# Substitutions in a nanobody designed against a Terrabacteria transcriptional regulator

Target, a transcriptional regulator from the Terrabacteria group (possibly a single domain): MEKYHMCPKFENAFELLGKRWTGLIIRTLLNGQKRFSDIAEAIPNMSARMLTERFKELEEEGIIIRKVYPETPVRIEYELTEKGLDLQAVMDEIQKWAEKWN

Starting nanobody (numbered sequentially, not by an antibody scheme): QVQLVETGGGLVQPGGSLRLSCTASGFTISDYHMTWYRQAPGKQRELVAVIDDDGTPINYTDSVRGRFTISRDNTKNMVYLQMNSLKPEDTAVYYCNVADSNSWGQGTQVTVSS

Predicted complex (target, then binder):
């Protein structure tokens, strides 16, 4: 039997997805929440500072983009990119596992 | 108590400059996009500029682009609007705010007149 070794791509994925709050933020975006305040409300134990940091990380990774609509008050929305939308299937499998075992 | 206080308005001749300041208290602006709006007499309030949490300006209304500069100092909990090459059309009450907020302060009057 061959010795197991960790795939670097899988390791990198969990460097991102394994951070506190990141999975919940992605799940909320997949559910259709787009604004900072709506996402913060959906995850009430997460601080505004933490959400800001996670959004920056998700933007850097190309998972979300920020859009500005010059309304009064201004509307700032975060949208999932194609890369971000591909996480739907991942979150669905996590949900199935969670429903079965918790 | 959450409060935003705008200062720095005044009377200025066309072509002049003013720098507006916004002092926030009761919360820390460092986590939020900050904005400037203006409202001329009898007009609806309009967006002037947006700055993100790390100090990058991300939007200006077309009529002020190249003349106005939004900036912030998170350590002082302040936002600024540098207004250059002022025109009579810039006459308005100017308000700062947190993005997505419908809560407004008193604003500061800017009057551009010869």
């Amino acid at each position: 039997m061959e010795k197991y070794h960790m795939c670097p791509k899988f390791e990198n994925a969990f460097e991102l997805l394994g951070k506190r709050w990141t999975g919940l933020i992605i799940r909320t975006l997949l559910n259709g929440q787009k604004r900072f305040s709506d996402i913060a409300e959906a995850i009430p134990n997460m601080s505004a500072r933490m959400l800001t940091e996670r959004f920056k990380e998700l933007e850097e990774e190309g998972i979300i983009i920020r859009k500005v609509y010059p309304e009064t008050p201004v509307r700032i929305e975060y949208e999932l990119t194609e890369k971000g939308l591909d996480l739907q299937a991942v979150m669905d499998e996590i949900q199935k596992w969670a429903e079965k075992w918790n | 108590q959450v409060q935003l206080v705008e200062t720095g308005g005044g009377l200025v001749q066309p072509g002049g400059s003013l720098r507006l300041s916004c002092t926030a208290s009761g919360f820390t602006i460092s986590d939020y996009h900050m904005t400037w709006y203006r409202q001329a007499p009898g007009k609806q309030r309009e967006l002037v500029a947006v700055i993100d949490d790390d100090g990058t300006p991300i939007n200006y209304t077309d009529s002020v682009r190249g003349r106005f500069t939004i900036s912030r100092d998170n350590t002082k909990n302040m936002v600024y609007l540098q207004m250059n090459s002022l025109k009579p059309e810039d006459t308005a009450v100017y308000y700062c705010n947190v993005a997505d907020s419908n809560s407004w302060g008193q604003g500061t009057q800017v009057t551009v007149s010869s």

All structures and binding changes came from computational modelling of each variant, and none was measured.

## Round 1: p.Ala99Gln

The binder's CDR3 substitution p.Ala99Gln underperformed the starting design in silico by a wide margin. Ala99 had lain at the edge of contact with target Val74 and Ile76, whereas the glutamine variant could not be placed reliably. A longer, polar side chain may have fitted poorly beside these hydrophobic residues.

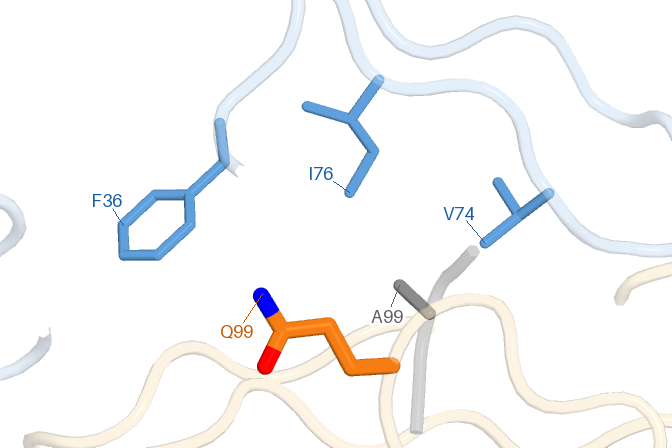
Close-up of p.Ala99Gln with target Phe36, Val74 and Ile76, showing the old side chain in gray, the new one in orange and target residues in blue. Dashes in these pictures mark polar contacts in a single prediction; only those that persist from model to model count as bonds in the text.

## Round 2: p.Asp100Tyr

With p.Asp100Tyr, also in CDR3, predicted binding was much weaker. Asp100 had grazed target Ser37 and the stretch from Pro73 to Ile76, which includes Arg75. Tyrosine left the binding mode uncertain, perhaps because a bulky ring was ill suited to this partly polar surface.

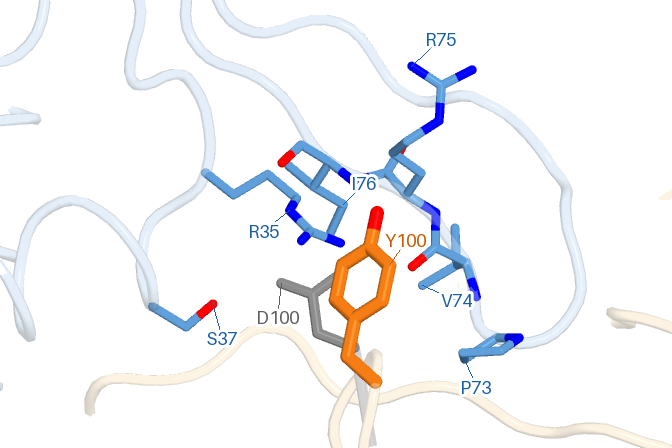
p.Asp100Tyr laid onto the earlier pose, with target Arg35, Ser37 and Pro73 to Ile76.

## Round 3: p.Asp100Pro

The predicted effect of p.Asp100Pro was negative. The light contacts of Asp100 gave way to a complex with no dependable arrangement. Proline removes a polar side chain and restricts the backbone, and either change could have unsettled CDR3.

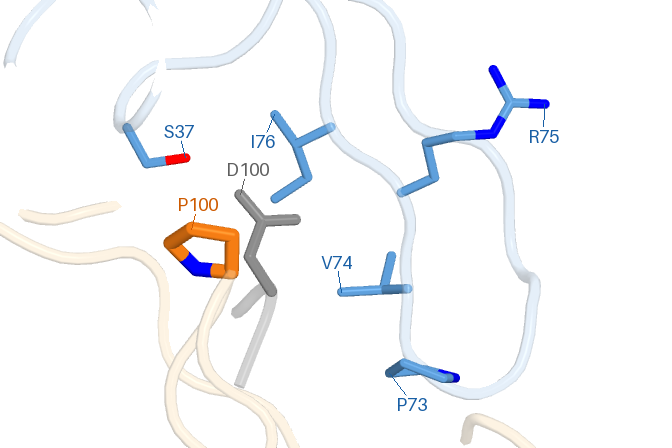
p.Asp100Pro beside target Ser37 and Pro73 to Ile76.

## Round 4: p.Ala99Asp

The p.Ala99Asp variant came out far behind in the prediction. As with glutamine, no convincing pose was found. Both results suggested that the space near target Val74 and Ile76 suited a small, nonpolar residue, although they did not separate size from polarity.

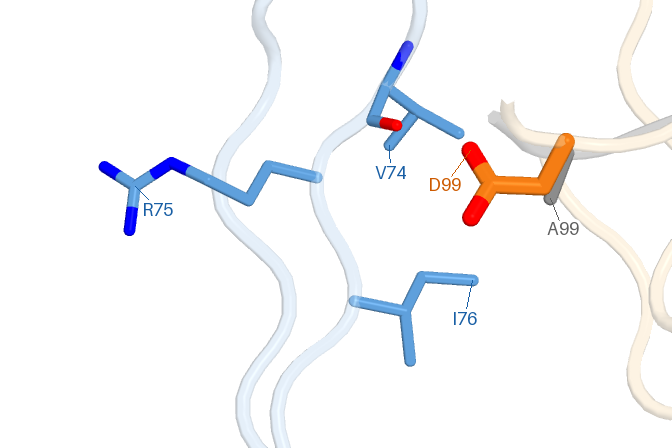
p.Ala99Asp laid onto the earlier pose, with target Val74, Arg75 and Ile76.

## Round 5: p.Asp100Glu

Predicted binding was essentially unchanged by p.Asp100Glu. Glutamate kept the negative charge and, being longer, reached a hydrogen bond with the backbone of target Ile76, which aspartate had only brushed. The new bond brought no evident advantage, and the starting design remained the running best.

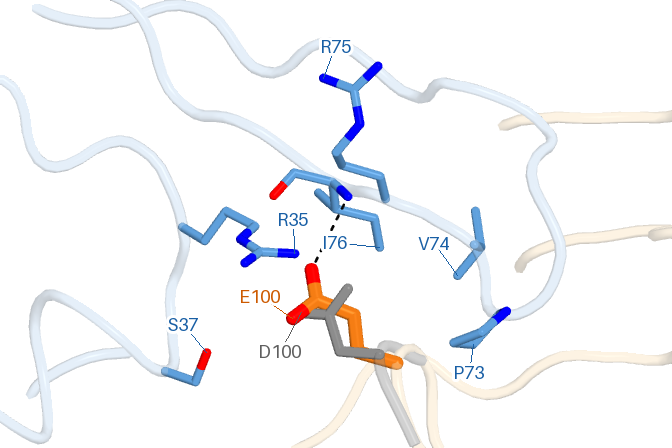
p.Asp100Glu with target Arg35, Ser37 and Pro73 to Ile76.

## Round 6: p.Asp100Ile

The p.Asp100Ile variant was expected to be a much weaker binder. Its placement on the target was unresolved, so no new contacts could be assigned. Alongside the tyrosine, proline and glutamate results, this suggested that position 100 tolerated an acidic side chain better than a largely hydrophobic one.

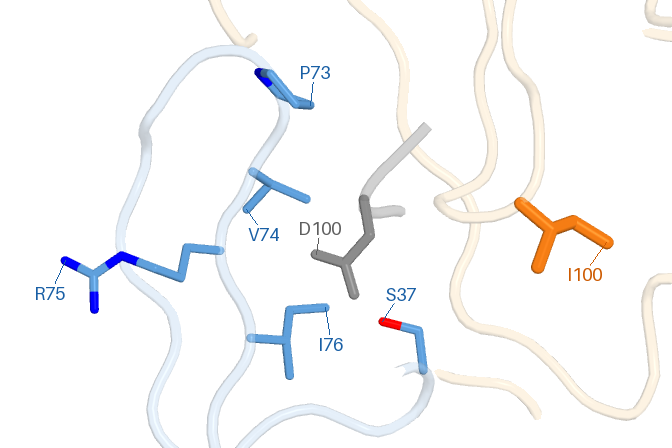
p.Asp100Ile laid onto the earlier pose, with target Ser37 and Pro73 to Ile76.

## Round 7: p.His33Ala

In CDR1, p.His33Ala had a strongly negative predicted effect. His33 had hydrogen-bonded to target Arg66 and rested against both Arg66 and Ile76, on the target's strands. With only a methyl group left, the binder had no well-defined pose, suggesting that the ring had filled an important space.

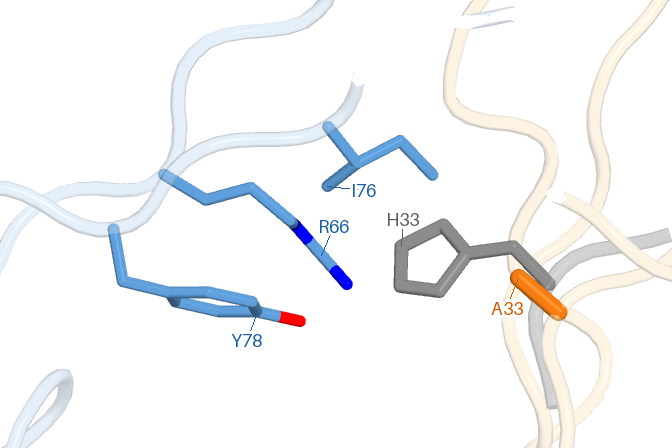
p.His33Ala with target Arg66, Ile76 and Tyr78.

## Round 8: p.Asp53Asn

The CDR2 substitution p.Asp53Asn outperformed the starting design in silico and was carried forward as the running best. Asp53 had formed a salt bridge with target Lys56. Asn53 instead hydrogen-bonded to Thr52 and the backbone of Ala48, in a helical part of the target. Unlike a carboxylate, an amide can donate hydrogen bonds, which plausibly suited this site.

Neighbouring contacts shifted too. Binder Asp52 took up a salt bridge with target Lys56. Binder His33 exchanged its hydrogen bond to target Arg66 for one to Tyr78 and gained packing against Phe36. Binder Asp31 lost its packing on target Arg49 and its backbone hydrogen bond to Thr52. The predicted gain may therefore have reflected the whole rearrangement.

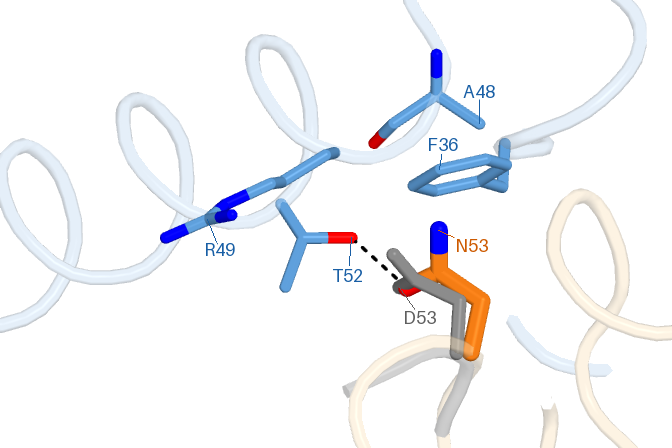
p.Asp53Asn, with the old binder laid onto the new pose, beside target Phe36, Ala48, Arg49 and Thr52.

## Round 9: p.Asn59Tyr

Predicted binding was stronger with p.Asn59Tyr in CDR2, and this variant became the running best. Asn59 had lain against target Val68 alone, while Tyr59 covered both Val68 and Pro70. Aromatic rings pack well against proline, and broader coverage of this nonpolar strand surface probably accounted for the gain.

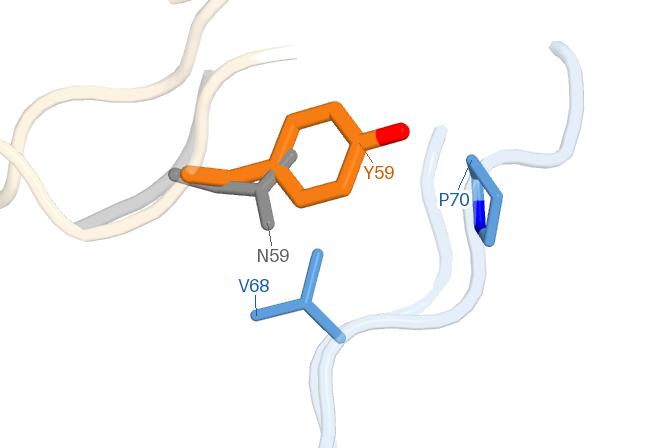
p.Asn59Tyr with target Val68 and Pro70.

## Round 10: p.Asp52Pro

In silico, the CDR2 substitution p.Asp52Pro greatly underperformed the running best. The salt bridge from Asp52 to target Lys56 was replaced by packing of Pro52 on target Arg66. Binder Asp54 also left Lys56, pairing with Arg66 instead. Binder Asn53 and Arg45 lost hydrogen bonds involving backbone atoms, to target Ala48 and Thr72 respectively.

New packing of binder Asn53 on target Thr52, and of binder Ile58 on target Val68, did not compensate. Proline appeared to have both removed a useful charge and disturbed the loop's fit.

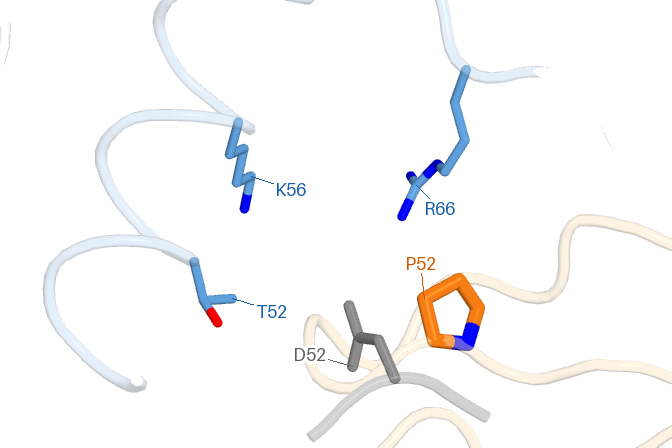
p.Asp52Pro with target Thr52, Lys56 and Arg66.

## Round 11: p.Tyr59Met

The p.Tyr59Met variant came out behind in the prediction. Methionine kept the contact with target Val68 but lost Pro70, although binder Arg45 gained packing on target Thr72. Since asparagine had also missed Pro70, a broad ring spanning both residues seemed to matter more than hydrophobicity alone.

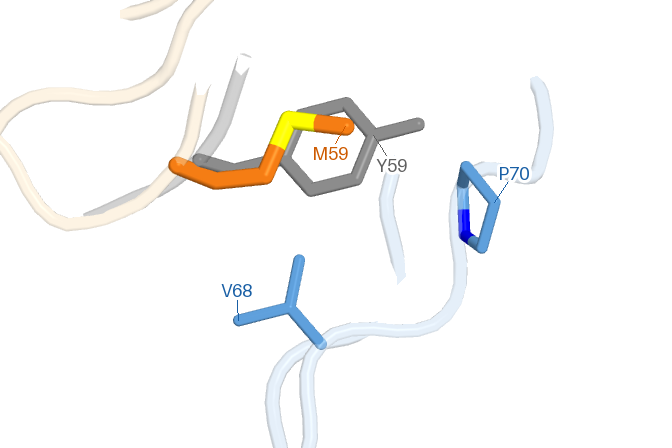
p.Tyr59Met with target Val68 and Pro70.

## Round 12: p.Asp31Ser

The predicted effect of p.Asp31Ser, in CDR1, was neutral. Asp31 had packed against target Ala48, while the smaller serine only skimmed Ala48 and Phe36. Neither the charge nor that packing appeared essential, but Asp31 stayed in the running best.

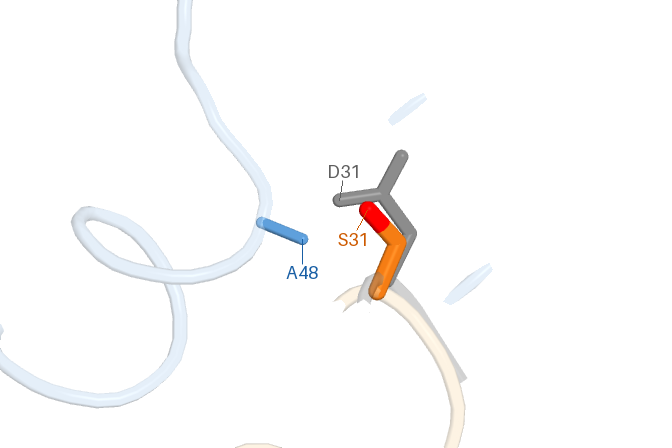
p.Asp31Ser beside target Ala48.

## Round 13: p.Asp100Leu

Introducing p.Asp100Leu made predicted binding much weaker. In the running best, Asp100 now formed a salt bridge with Arg35 in a target loop. Leucine could not replace it and made only glancing contact with target Ser37, Pro73 and Val74. The backbone hydrogen bond from binder Arg45 to target Thr72 was also lost. A hydrophobic side chain again seemed unsuited to this position.

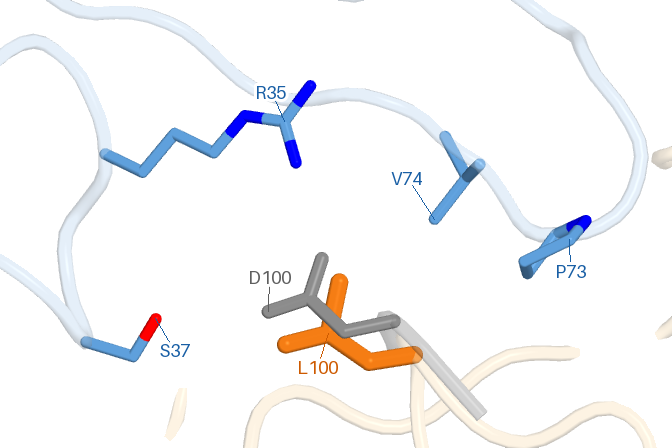
p.Asp100Leu with target Arg35, Ser37, Pro73 and Val74.

## Round 14: p.Ser101Asn

The CDR3 variant p.Ser101Asn performed on a par with the running best in silico and was not kept. Serine and asparagine each made only marginal contact with target Pro73, consistent with a peripheral position where one polar residue could stand in for another.

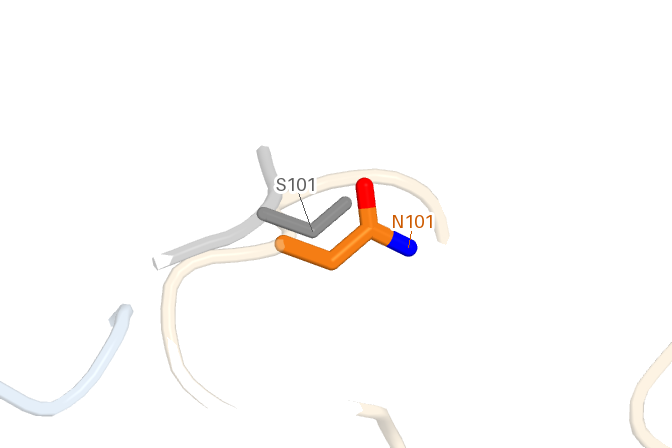
p.Ser101Asn, with no target residue close enough to be drawn.

## Round 15: p.His33Phe

With p.His33Phe, the nanobody was expected to be a stronger binder, and it became the running best. Phenylalanine retained histidine's packing on target Phe36 and Ile76 but gave up the hydrogen bond to Tyr78. Binder Asp54 also ceased to pack on target Thr52.

No new contact explained the gain, though a larger, less polar ring plausibly matched these hydrophobic neighbours better. Together with the alanine result, this pointed to ring packing, more than hydrogen bonding, as the role of position 33.

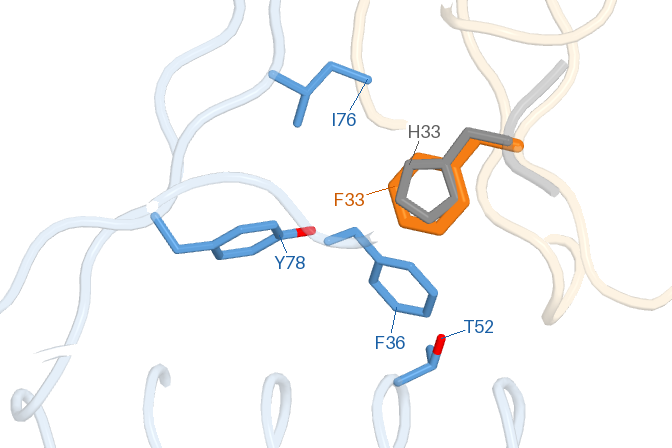
p.His33Phe with target Phe36, Thr52, Ile76 and Tyr78.

## Round 16: p.Asp100Thr

The p.Asp100Thr variant came out level in the prediction and was not carried forward. In this background Asp100 only brushed target Arg35, Ser37, Pro73 and Val74, and threonine brushed Pro73 alone. Binder Tyr37 gained a hydrogen bond to the backbone of target Glu71, while binder Arg45 lost its backbone hydrogen bond to target Thr72. A negative charge thus seemed dispensable here, provided the side chain was compact and polar.

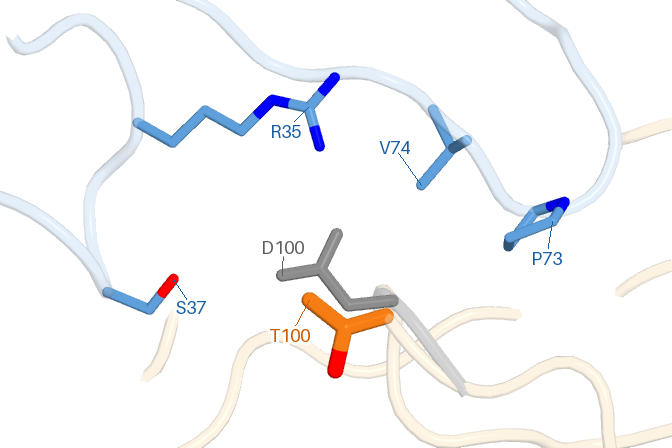
p.Asp100Thr with target Arg35, Ser37, Pro73 and Val74.

## Round 17: p.Asp31Val

For p.Asp31Val, the predicted effect was negative and large. Valine packed on target Ala48 just as aspartate had. Elsewhere, binder Asp100 gained a salt bridge with target Arg35, and binder Arg45 lost its backbone hydrogen bond to target Thr72.

These contacts did not explain the drop, since the same bond had been lost without penalty in round 16. Given the earlier tolerance of serine, position 31 may have preferred a polar or unbranched side chain to valine.

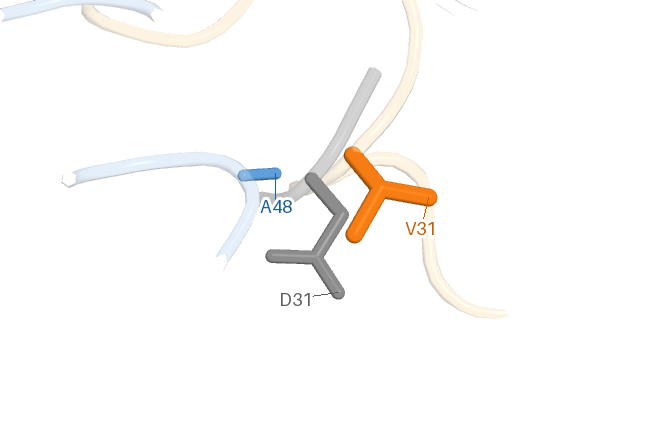
p.Asp31Val beside target Ala48.

## Round 18: p.Asn102Gly

In CDR3, p.Asn102Gly left predicted binding about the same. Asn102 had rested on target Pro73, whereas glycine made no persistent contact with the target. That packing apparently contributed little, and the running best kept Asn102.

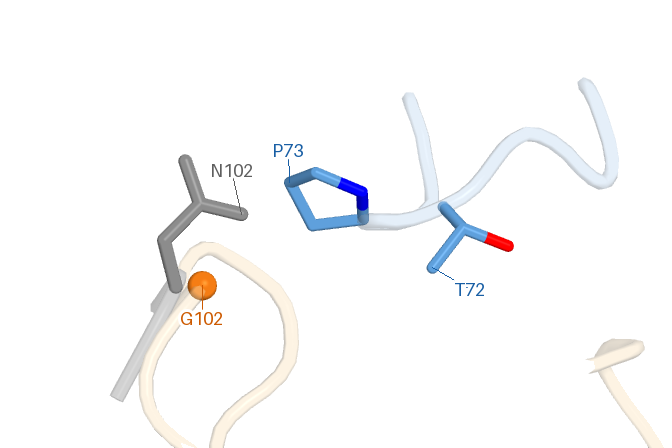
p.Asn102Gly with target Thr72 and Pro73.

## Final design and the target's preferences

The best design overall combined p.His33Phe, p.Asp53Asn and p.Asn59Tyr. It far outperformed the starting nanobody in silico, and its interface was predicted with confidence.

Final sequence: QVQLVETGGGLVQPGGSLRLSCTASGFTISDYFMTWYRQAPGKQRELVAVIDNDGTPIYYTDSVRGRFTISRDNTKNMVYLQMNSLKPEDTAVYYCNVADSNSWGQGTQVTVSS

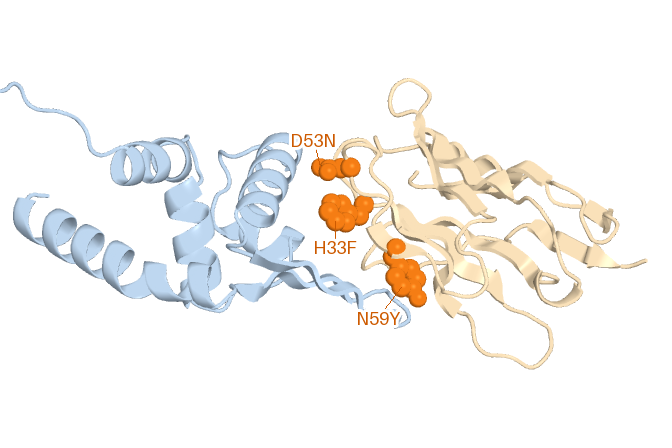
The whole final complex, with the target in pale blue, the binder in pale orange and side chains that differ from the start as orange spheres.

The predictions favored aromatic rings on two nonpolar patches, with binder Phe33 against target Phe36 and Ile76, and binder Tyr59 across target Val68 and Pro70. At the target's helical surface they favored polar CDR2 residues. Binder Asn53 hydrogen-bonded to target Thr52 and the Ala48 backbone, while target Lys56 received salt bridges from binder Asp52 and Asp54 and a hydrogen bond from binder Thr56.

Further modelled contacts came from positions that were never varied, so their preferences remained untested. Binder Ile58 lay against target Arg66, and framework residues Tyr37, Arg45, Leu47 and Trp104 held the target segment from Pro70 to Val74 through packing and backbone hydrogen bonds.

Elsewhere on the binder, the predictions favored alanine at 99, an acidic or compact polar residue at 100, and aspartate or serine at 31, while 101 and 102 tolerated the substitutions tried. They disfavored removing the ring at 33 or 59, proline at 52, valine at 31, larger polar residues at 99, and tyrosine, proline, isoleucine or leucine at 100.